User: The target is a DUF7344 domain-containing protein from Halobacteriales.

Target sequence: MVESNTRSPQDHPADSTRAPGDEVFSVLADRQRRQILRYLHGSDPPEGIESIADAIEDRHDAPPRRELRIALHHKHLPKLDAAGLVEYAAGDSRVVDADGIESVESHLDTAEDLGGF

Starting nanobody binder: QVKLQESGGGLVQPGGSLRLSCASSVPILSFDFMGWYRQAPGKQRELVAGITSGGEIFYADSVKGRFTISRDDAKNTVFLQMNSLTTEDTAVYYCNADYDSGYSLTQYWGQGTQVTVSS

Computed backbone of the complex, before any changes:
Amino acid sequence: MVESNTRSPQDHPADSTRAPGDEVFSVLADRQRRQILRYLHGSDPPEGIESIADAIEDRHDAPPRRELRIALHHKHLPKLDAAGLVEYAAGDSRVVDADGIESVESHLDTAEDLGGF
Amino acid sequence: QVKLQESGGGLVQPGGSLRLSCASSVPILSFDFMGWYRQAPGKQRELVAGITSGGEIFYADSVKGRFTISRDDAKNTVFLQMNSLTTEDTAVYYCNADYDSGYSLTQYWGQGTQVTVSS
Repeated sequence: MVESNTRSPQDHPADSTRAPGDEVFSVLADRQRRQILRYLHGSDPPEGIESIADAIEDRHDAPPRRELRIALHHKHLPKLDAAGLVEYAAGDSRVVDADGIESVESHLDTAEDLGGF
Repeated sequence: QVKLQESGGGLVQPGGSLRLSCASSVPILSFDFMGWYRQAPGKQRELVAGITSGGEIFYADSVKGRFTISRDDAKNTVFLQMNSLTTEDTAVYYCNADYDSGYSLTQYWGQGTQVTVSS
């Protein structure tokens, strides 16, 4: 089978039997994306981009609110959606489903090895 | 009132290069974000590259190392240099800009420019 680094015309980067792959690990490497996932895991969608920004903007390393909103909309939430962790309705700027976070819950719990929160 | 005009699209062979430009009718320093999205037939519109007023730059993973976004504030223009093009880069490319009033995020879009990479 083609490995985690390969792409193929048959769209092989994922199949139903794989453990969390390289894409999921890449998504989890970003501290802000982990903060977003922790918030959404404890919330009940739908969740608007403003509520997500409210939840994480007080962090010591958070960017200014305007840049945070931009990054959520253009970078973070689309990446989480593409990885299957959330369902992001970009036209409405809201997360409409977050059940996929269950698949990586244990990886969020080990984030202390990555430098804490 | 705000107008974004793309240019520089066209037909190019695989491995070739194109440079897209997006001219703004207002100073680009007034936007919190400017960037490029693309949409191929049958696919969702996706971010290609963007730059914030604070200088943070975003790239889609599929274009990192091949595309470079830049801006010229004096000419109110944002550029996308596209190198090592492949057929998967064929799409309509849209300029996008965001204005954040503090209360809401307003998005502006250009009309798009076609990029076709043909084998």

Model: All structures and binding effects described here are predicted rather than measured.

User: What happens with two binder edits, F to L at position 58 and S to R at position 101?

Model: F58, in CDR2, rests against the target's A71, H74 and K75, while S101, in CDR3, only grazes target R66. The variant ranks worse than the starting design, which remains the reference, the best design so far. It has no reliable modelled placement, and this pair alone cannot show which edit is responsible.

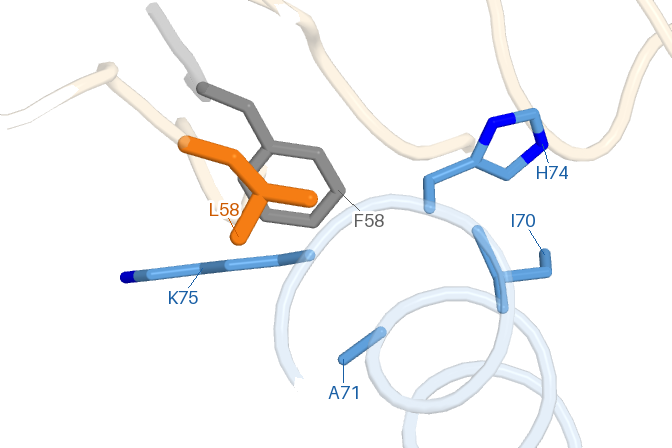
F to L at binder position 58 near target I70, A71, H74 and K75, with the old side chain gray, the new one orange and target residues blue. These views use one predicted model apiece and draw its polar contacts as dashes; some don't hold up in repeat predictions, and the text doesn't count them.

User: What about F to L at position 58 alone, at that same contact with target A71, H74 and K75?

Model: It also scores below the reference, so this edit is enough for a loss. The new contacts are uncertain, but leucine probably cannot cover the target helix as a broad aromatic ring does.

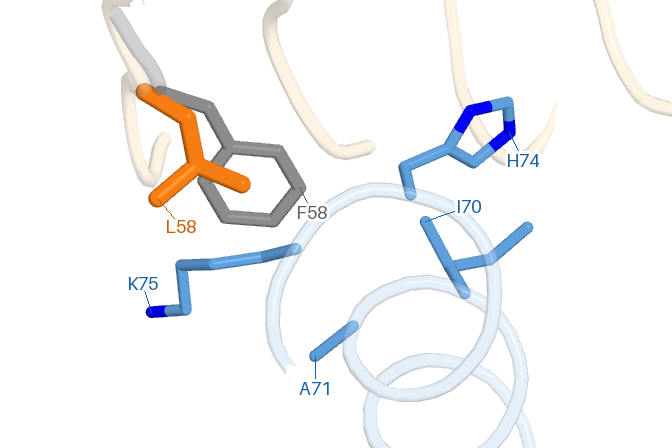
F to L at position 58, laid onto the reference complex beside target I70, A71, H74 and K75.

User: How does the binder fare with F to L at position 33 and G to D at position 102?

Model: F33, in CDR1, lies against target I70 and H74, and G102, in CDR3, brushes target R66 and R69. The pair is predicted to diminish binding and is dropped. No dependable complex emerges, so lost ring packing and a less flexible CDR3 are both only possibilities.

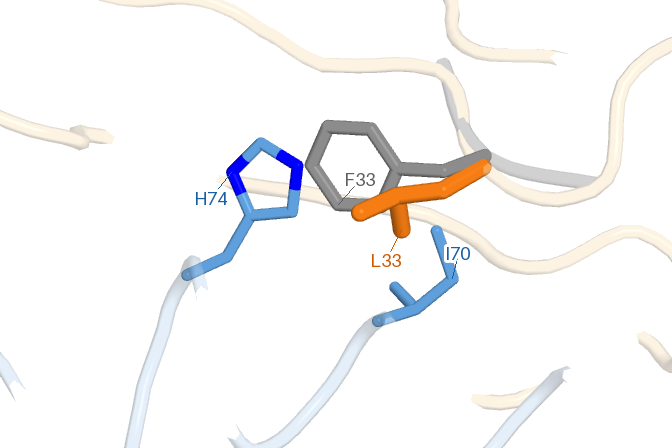
F to L at position 33, overlaid on the reference complex with target I70 and H74.

User: And S to N at position 53 with F to Q at position 58?

Model: In CDR2, S53 has no consistent target contact, whereas F58 meets target A71, H74 and K75. This variant is expected to be a weaker binder, so the reference stands. Its placement is unresolved. Polar glutamine may be a poor substitute for the ring, though the two edits are not separated.

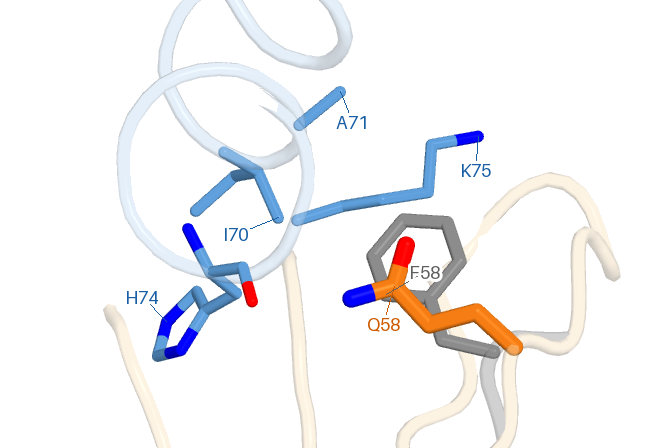
F to Q at position 58, laid onto the reference complex near target I70, A71, H74 and K75.

User: Suppose CDR3 takes D to M at position 98, Y to N at position 103 and L to I at position 105.

Model: D98 sits against target I70 and hydrogen-bonds to H74. Y103 has no lasting contact, and L105 leans on target R69 and I70. The variant ranks better and becomes the reference, with all three edits carried forward.

The binder shifts, and M98 lies across target I70, H73 and H74. N103 skims target E50 and R69, while I105 meets target H73 and S93. Elsewhere, binder D32 gains packing with target R66, and binder T52 with target I70. Binder E56 loses its salt bridge to target K75, and binder D100 its packing with target R66. Flexible, nonpolar methionine may suit the isoleucine and histidine rings better than aspartate, but no single edit can take the credit.

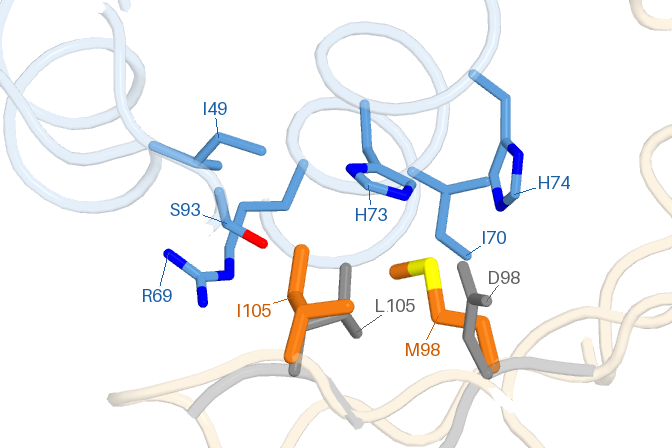
D to M at position 98 and L to I at position 105, with the old binder overlaid on the new complex near target R69, I70, H73, H74 and S93.

User: What comes of G to Q at position 54 and G to S at position 102?

Model: In this reference, G54 of CDR2 has only a glancing contact with target E67, and the backbone of binder G102 hydrogen-bonds to target R69. The variant ranks far worse and is set aside. It cannot be placed reliably. Position 102 may need a backbone shape that glycine adopts easily, but an effect of Q54 cannot be excluded.

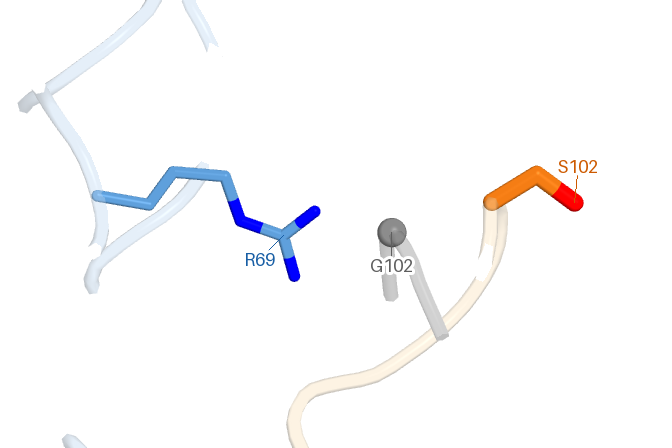
G to S at position 102, beside target R69.

User: How about E to D at position 56 with F to V at position 58?

Model: E56, in CDR2, is close to the similarly negative target E67, and F58 now rests on target I70 and A71. These edits are predicted to be severely damaging and are not kept. Without a trustworthy complex I can only infer a cause: aspartate retains the negative charge, while valine offers much less packing surface than phenylalanine.

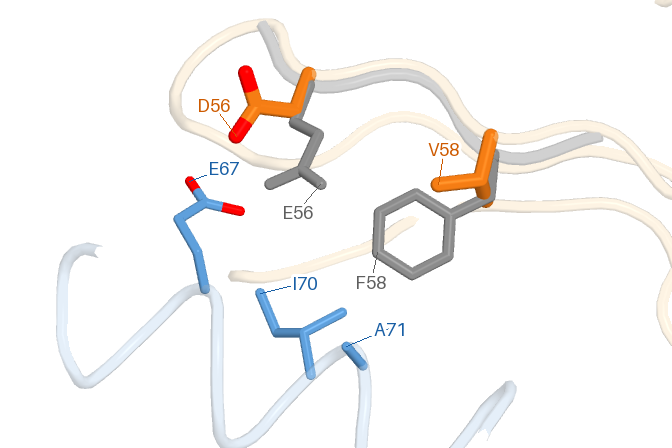
E to D at position 56 and F to V at position 58, overlaid on the reference complex with target E67, I70 and A71.

User: What do F to Y at position 33 and N to R at position 96 do?

Model: F33 contacts target I70 and H74, and N96, at the base of CDR3, just reaches target H74. The variant scores far below the reference, which stays. Its contacts cannot be assigned. The added hydroxyl or the long, charged arginine might be hard to accommodate around H74.

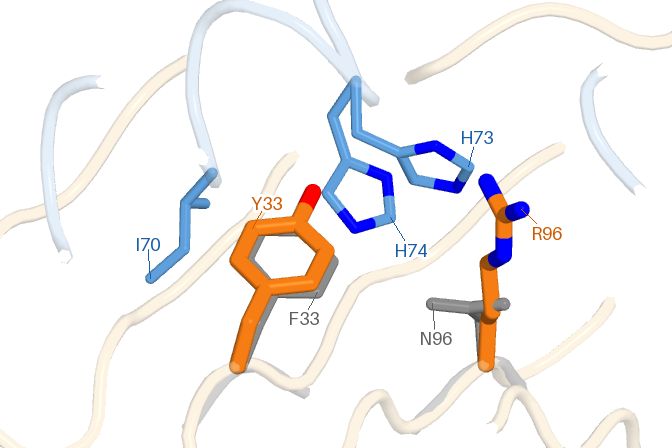
F to Y at position 33 and N to R at position 96, laid onto the reference complex near target I70, H73 and H74.

User: Binder E56 sits near the like charge of target E67. What about E to Y at position 56?

Model: The edit is predicted to be tolerated, ranking about level with the reference, and is not adopted. The binder shifts and Y56 lies against target E67. Trading a like charge for packing brings no clear gain, which suggests that any repulsion here is mild or that the shift offsets its relief.

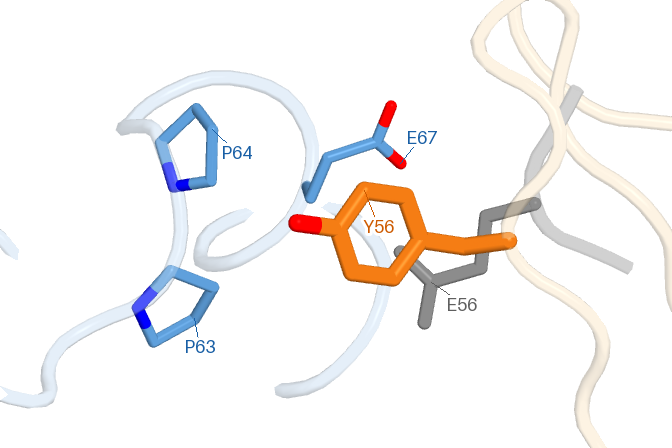
E to Y at position 56, with target P63, P64 and E67.

User: And Q to D at position 107?

Model: Q107, in CDR3, both hydrogen-bonds to target H73 and rests against it. The edit is predicted to boost binding greatly, and this variant becomes the reference. D107 keeps both interactions, the binder shifts, and its D32 loses packing with target R66. Those contacts do not explain so large a gain. A carboxylate may be a better partner for histidine than an amide, particularly if the ring is protonated.

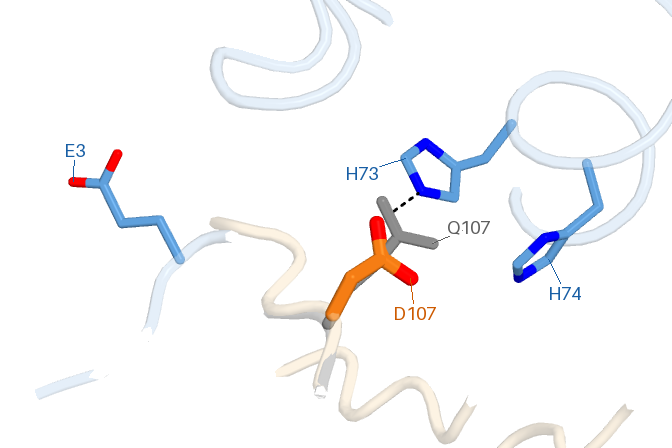
Q to D at position 107, with the old binder overlaid on the new complex near target E3, H73 and H74.

User: What follows from D to N at position 32, F to W at position 33 and F to Y at position 58?

Model: D32, in CDR1, forms a salt bridge with target R66. F33 meets target I70 and H74, and F58 covers target I70, A71 and K75. The variant is expected to be a much weaker binder and is dropped.

N32 merely brushes target R66 and I70, W33 keeps the old ring's partners, and Y58 retains only target K75. The lost salt bridge and reduced packing at position 58 are plausible causes, although neither is isolated.

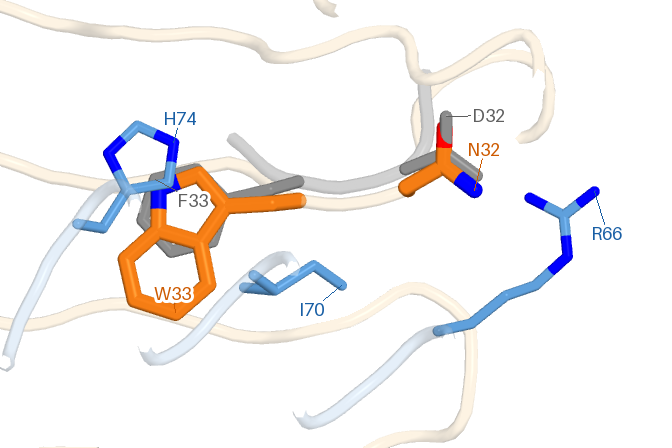
D to N at position 32 and F to W at position 33, with target R66, I70 and H74.

User: What if E to Y at position 56 is combined with F to L at position 58?

Model: E56 still neighbours target E67, and F58 spans target I70, A71 and K75. The combination ranks worse, leaving the reference unchanged. In the shifted complex, Y56 rests on target E67, but L58 hardly reaches target I70 and A71. Leucine is the likelier cause, since on earlier references it is unfavorable alone while the tyrosine is neutral.

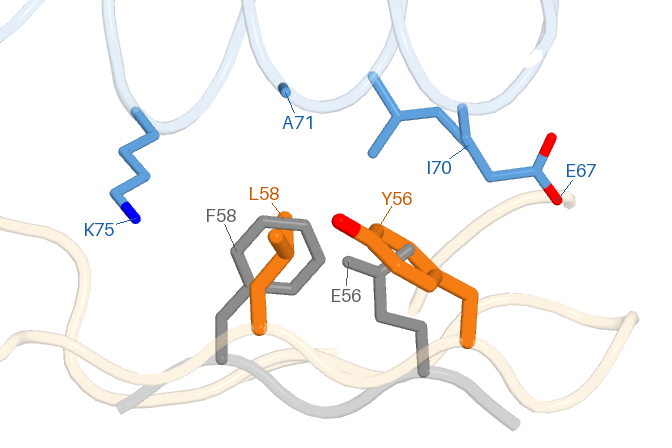
E to Y at position 56 and F to L at position 58, with target E67, I70, A71 and K75.

User: How does a variant with F to Y at position 33, N to Y at position 103 and I to G at position 105 compare?

Model: F33 lies on target I70 and H74, N103 grazes target E50 and R69, and I105 presses against target H73. It scores far below the reference and is discarded. No reliable arrangement is predicted. Glycine removes the side chain that meets H73, and Y33 again appears in a large loss, but any of the edits could contribute.

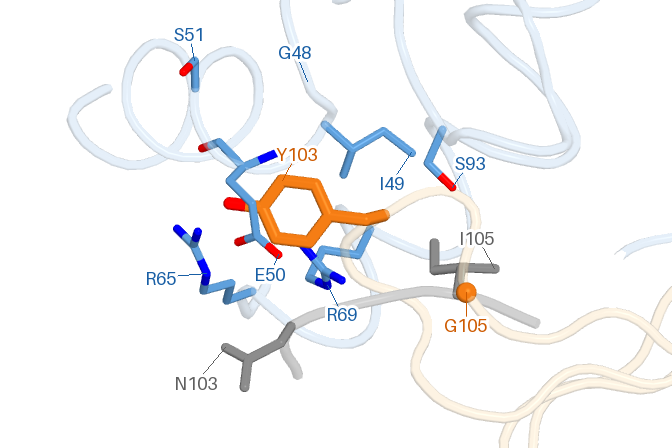
N to Y at position 103 and I to G at position 105, laid onto the reference complex near target residues including I49, E50, R69 and S93.

User: What about G to R at position 54 and I to L at position 57?

Model: Neither CDR2 residue has a consistent target contact in the reference. The pair is predicted to be advantageous, and both edits enter the new reference. The binder shifts and R54 forms a salt bridge with target E67, while L57 still has no steady partner. The new charge pair is the likely reason, though arginine is not tested alone.

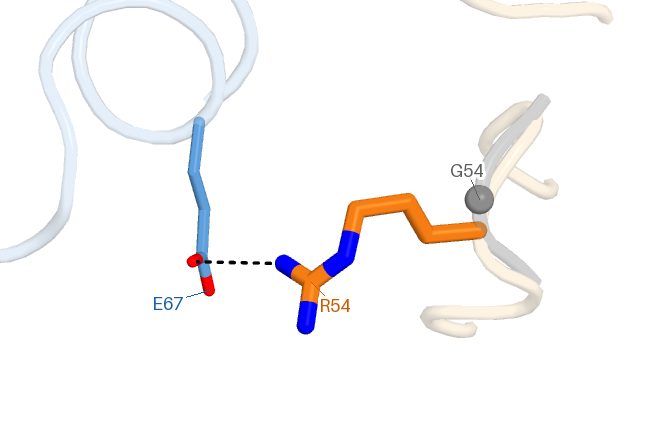
G to R at position 54, beside target E67.

User: And N to Y at position 96 with I to T at position 105?

Model: N96 lightly contacts target H74, and I105 sits against target H73. These edits are predicted to diminish binding sharply, so the reference holds. The bound arrangement is uncertain. Tyrosine might crowd the base of CDR3, or the smaller, more polar threonine might cover H73 less well.

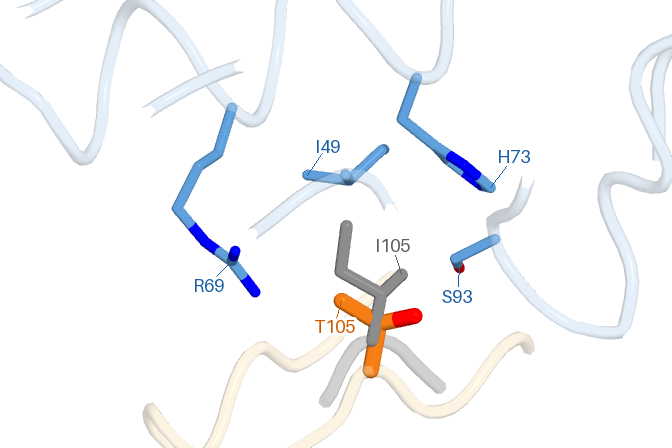
I to T at position 105, overlaid on the reference complex with target I49, R69, H73 and S93.

User: What does S to H at position 104 do?

Model: S104, in CDR3, only skims target R69. The variant scores about the same as the reference, so serine stays. H104 makes an equally faint contact, suggesting that this side chain is peripheral to the interface.

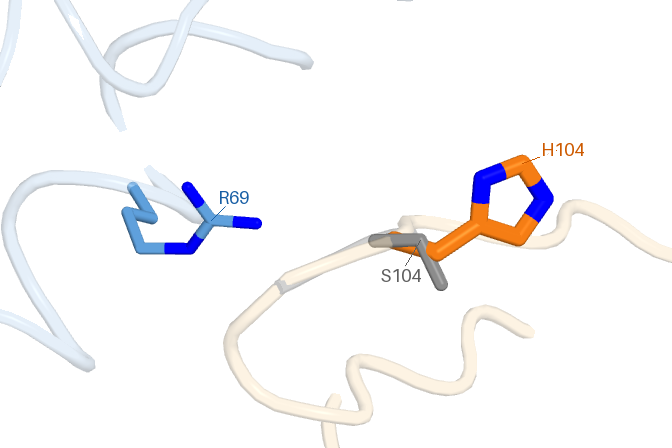
S to H at position 104, beside target R69.

User: Binder F33 rests on target I70 and H74. What happens with F to D at position 33?

Model: The variant ranks far worse, and F33 is retained. Its new contacts cannot be established, but this single edit shows that the position matters to the prediction. A short, charged side chain probably loses the ring's packing and is costly to bury beside nonpolar I70.

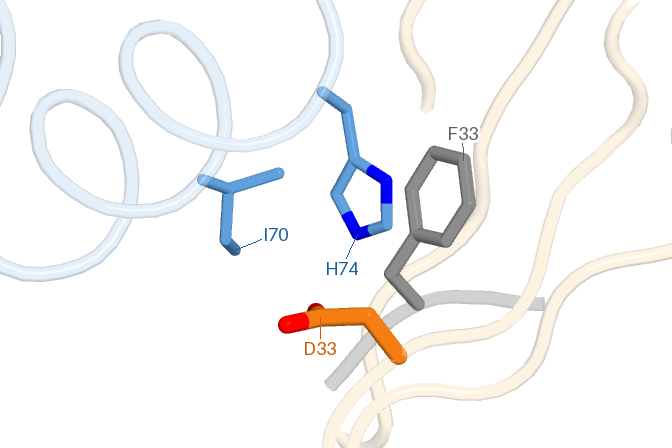
F to D at position 33, laid onto the reference complex with target I70 and H74.

User: How about F to T at position 33 with S to Y at position 101?

Model: F33 has those same partners, target I70 and H74, while S101 has no stable contact. A much weaker binder is expected, and neither edit is kept. There is no dependable complex to inspect. Threonine is probably too small to replace the ring, although Y101 may also contribute.

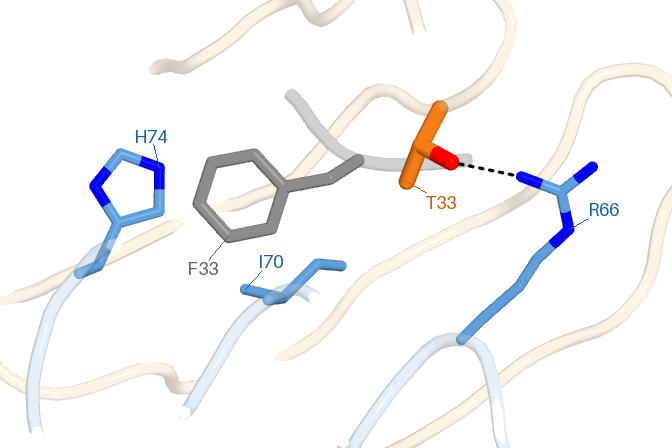
F to T at position 33, overlaid on the reference complex with target R66, I70 and H74.

User: Which design is best overall?

Model: It is the current reference: QVKLQESGGGLVQPGGSLRLSCASSVPILSFDFMGWYRQAPGKQRELVAGITSRGELFYADSVKGRFTISRDDAKNTVFLQMNSLTTEDTAVYYCNAMYDSGNSITDYWGQGTQVTVSS

It carries G to R at position 54, I to L at position 57, D to M at position 98, Y to N at position 103, L to I at position 105 and Q to D at position 107. It ranks far better than the starting design, and its interface is predicted with moderate confidence.

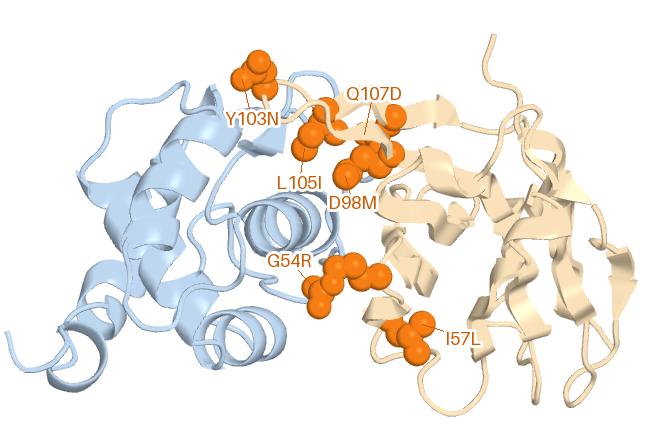
The whole final complex, with the target pale blue, the binder pale orange and side chains that differ from the start as orange spheres.

User: What does this target want from a binder?

Model: The predictions favor aromatic and nonpolar side chains over the target helix around I70, A71, H73 and H74. The binder supplies F33, F58, M98 and I105, supported by T52 against target I70 and by framework residues Y37 and L47 against target H74, where Y37 also makes a hydrogen bond.

Around that patch, they favor complementary polar partners. Aspartate at binder position 107, facing target H73, is the clearest single gain. Binder D32 and D100 pair with target R66 and R69 respectively, and binder R54 pairs with target E67. Binder positions 56 and 104 appear more permissive, accepting tyrosine and histidine respectively without benefit.

The predictions argue against replacing either phenylalanine. Every variant that does so ranks worse, although only aspartate at 33 and leucine at 58 are tested alone. On the weaker evidence of combined edits, they also favor keeping the charge at binder position 32 and glycine at 102, and avoiding bulky residues at 96 and small or polar ones at 105.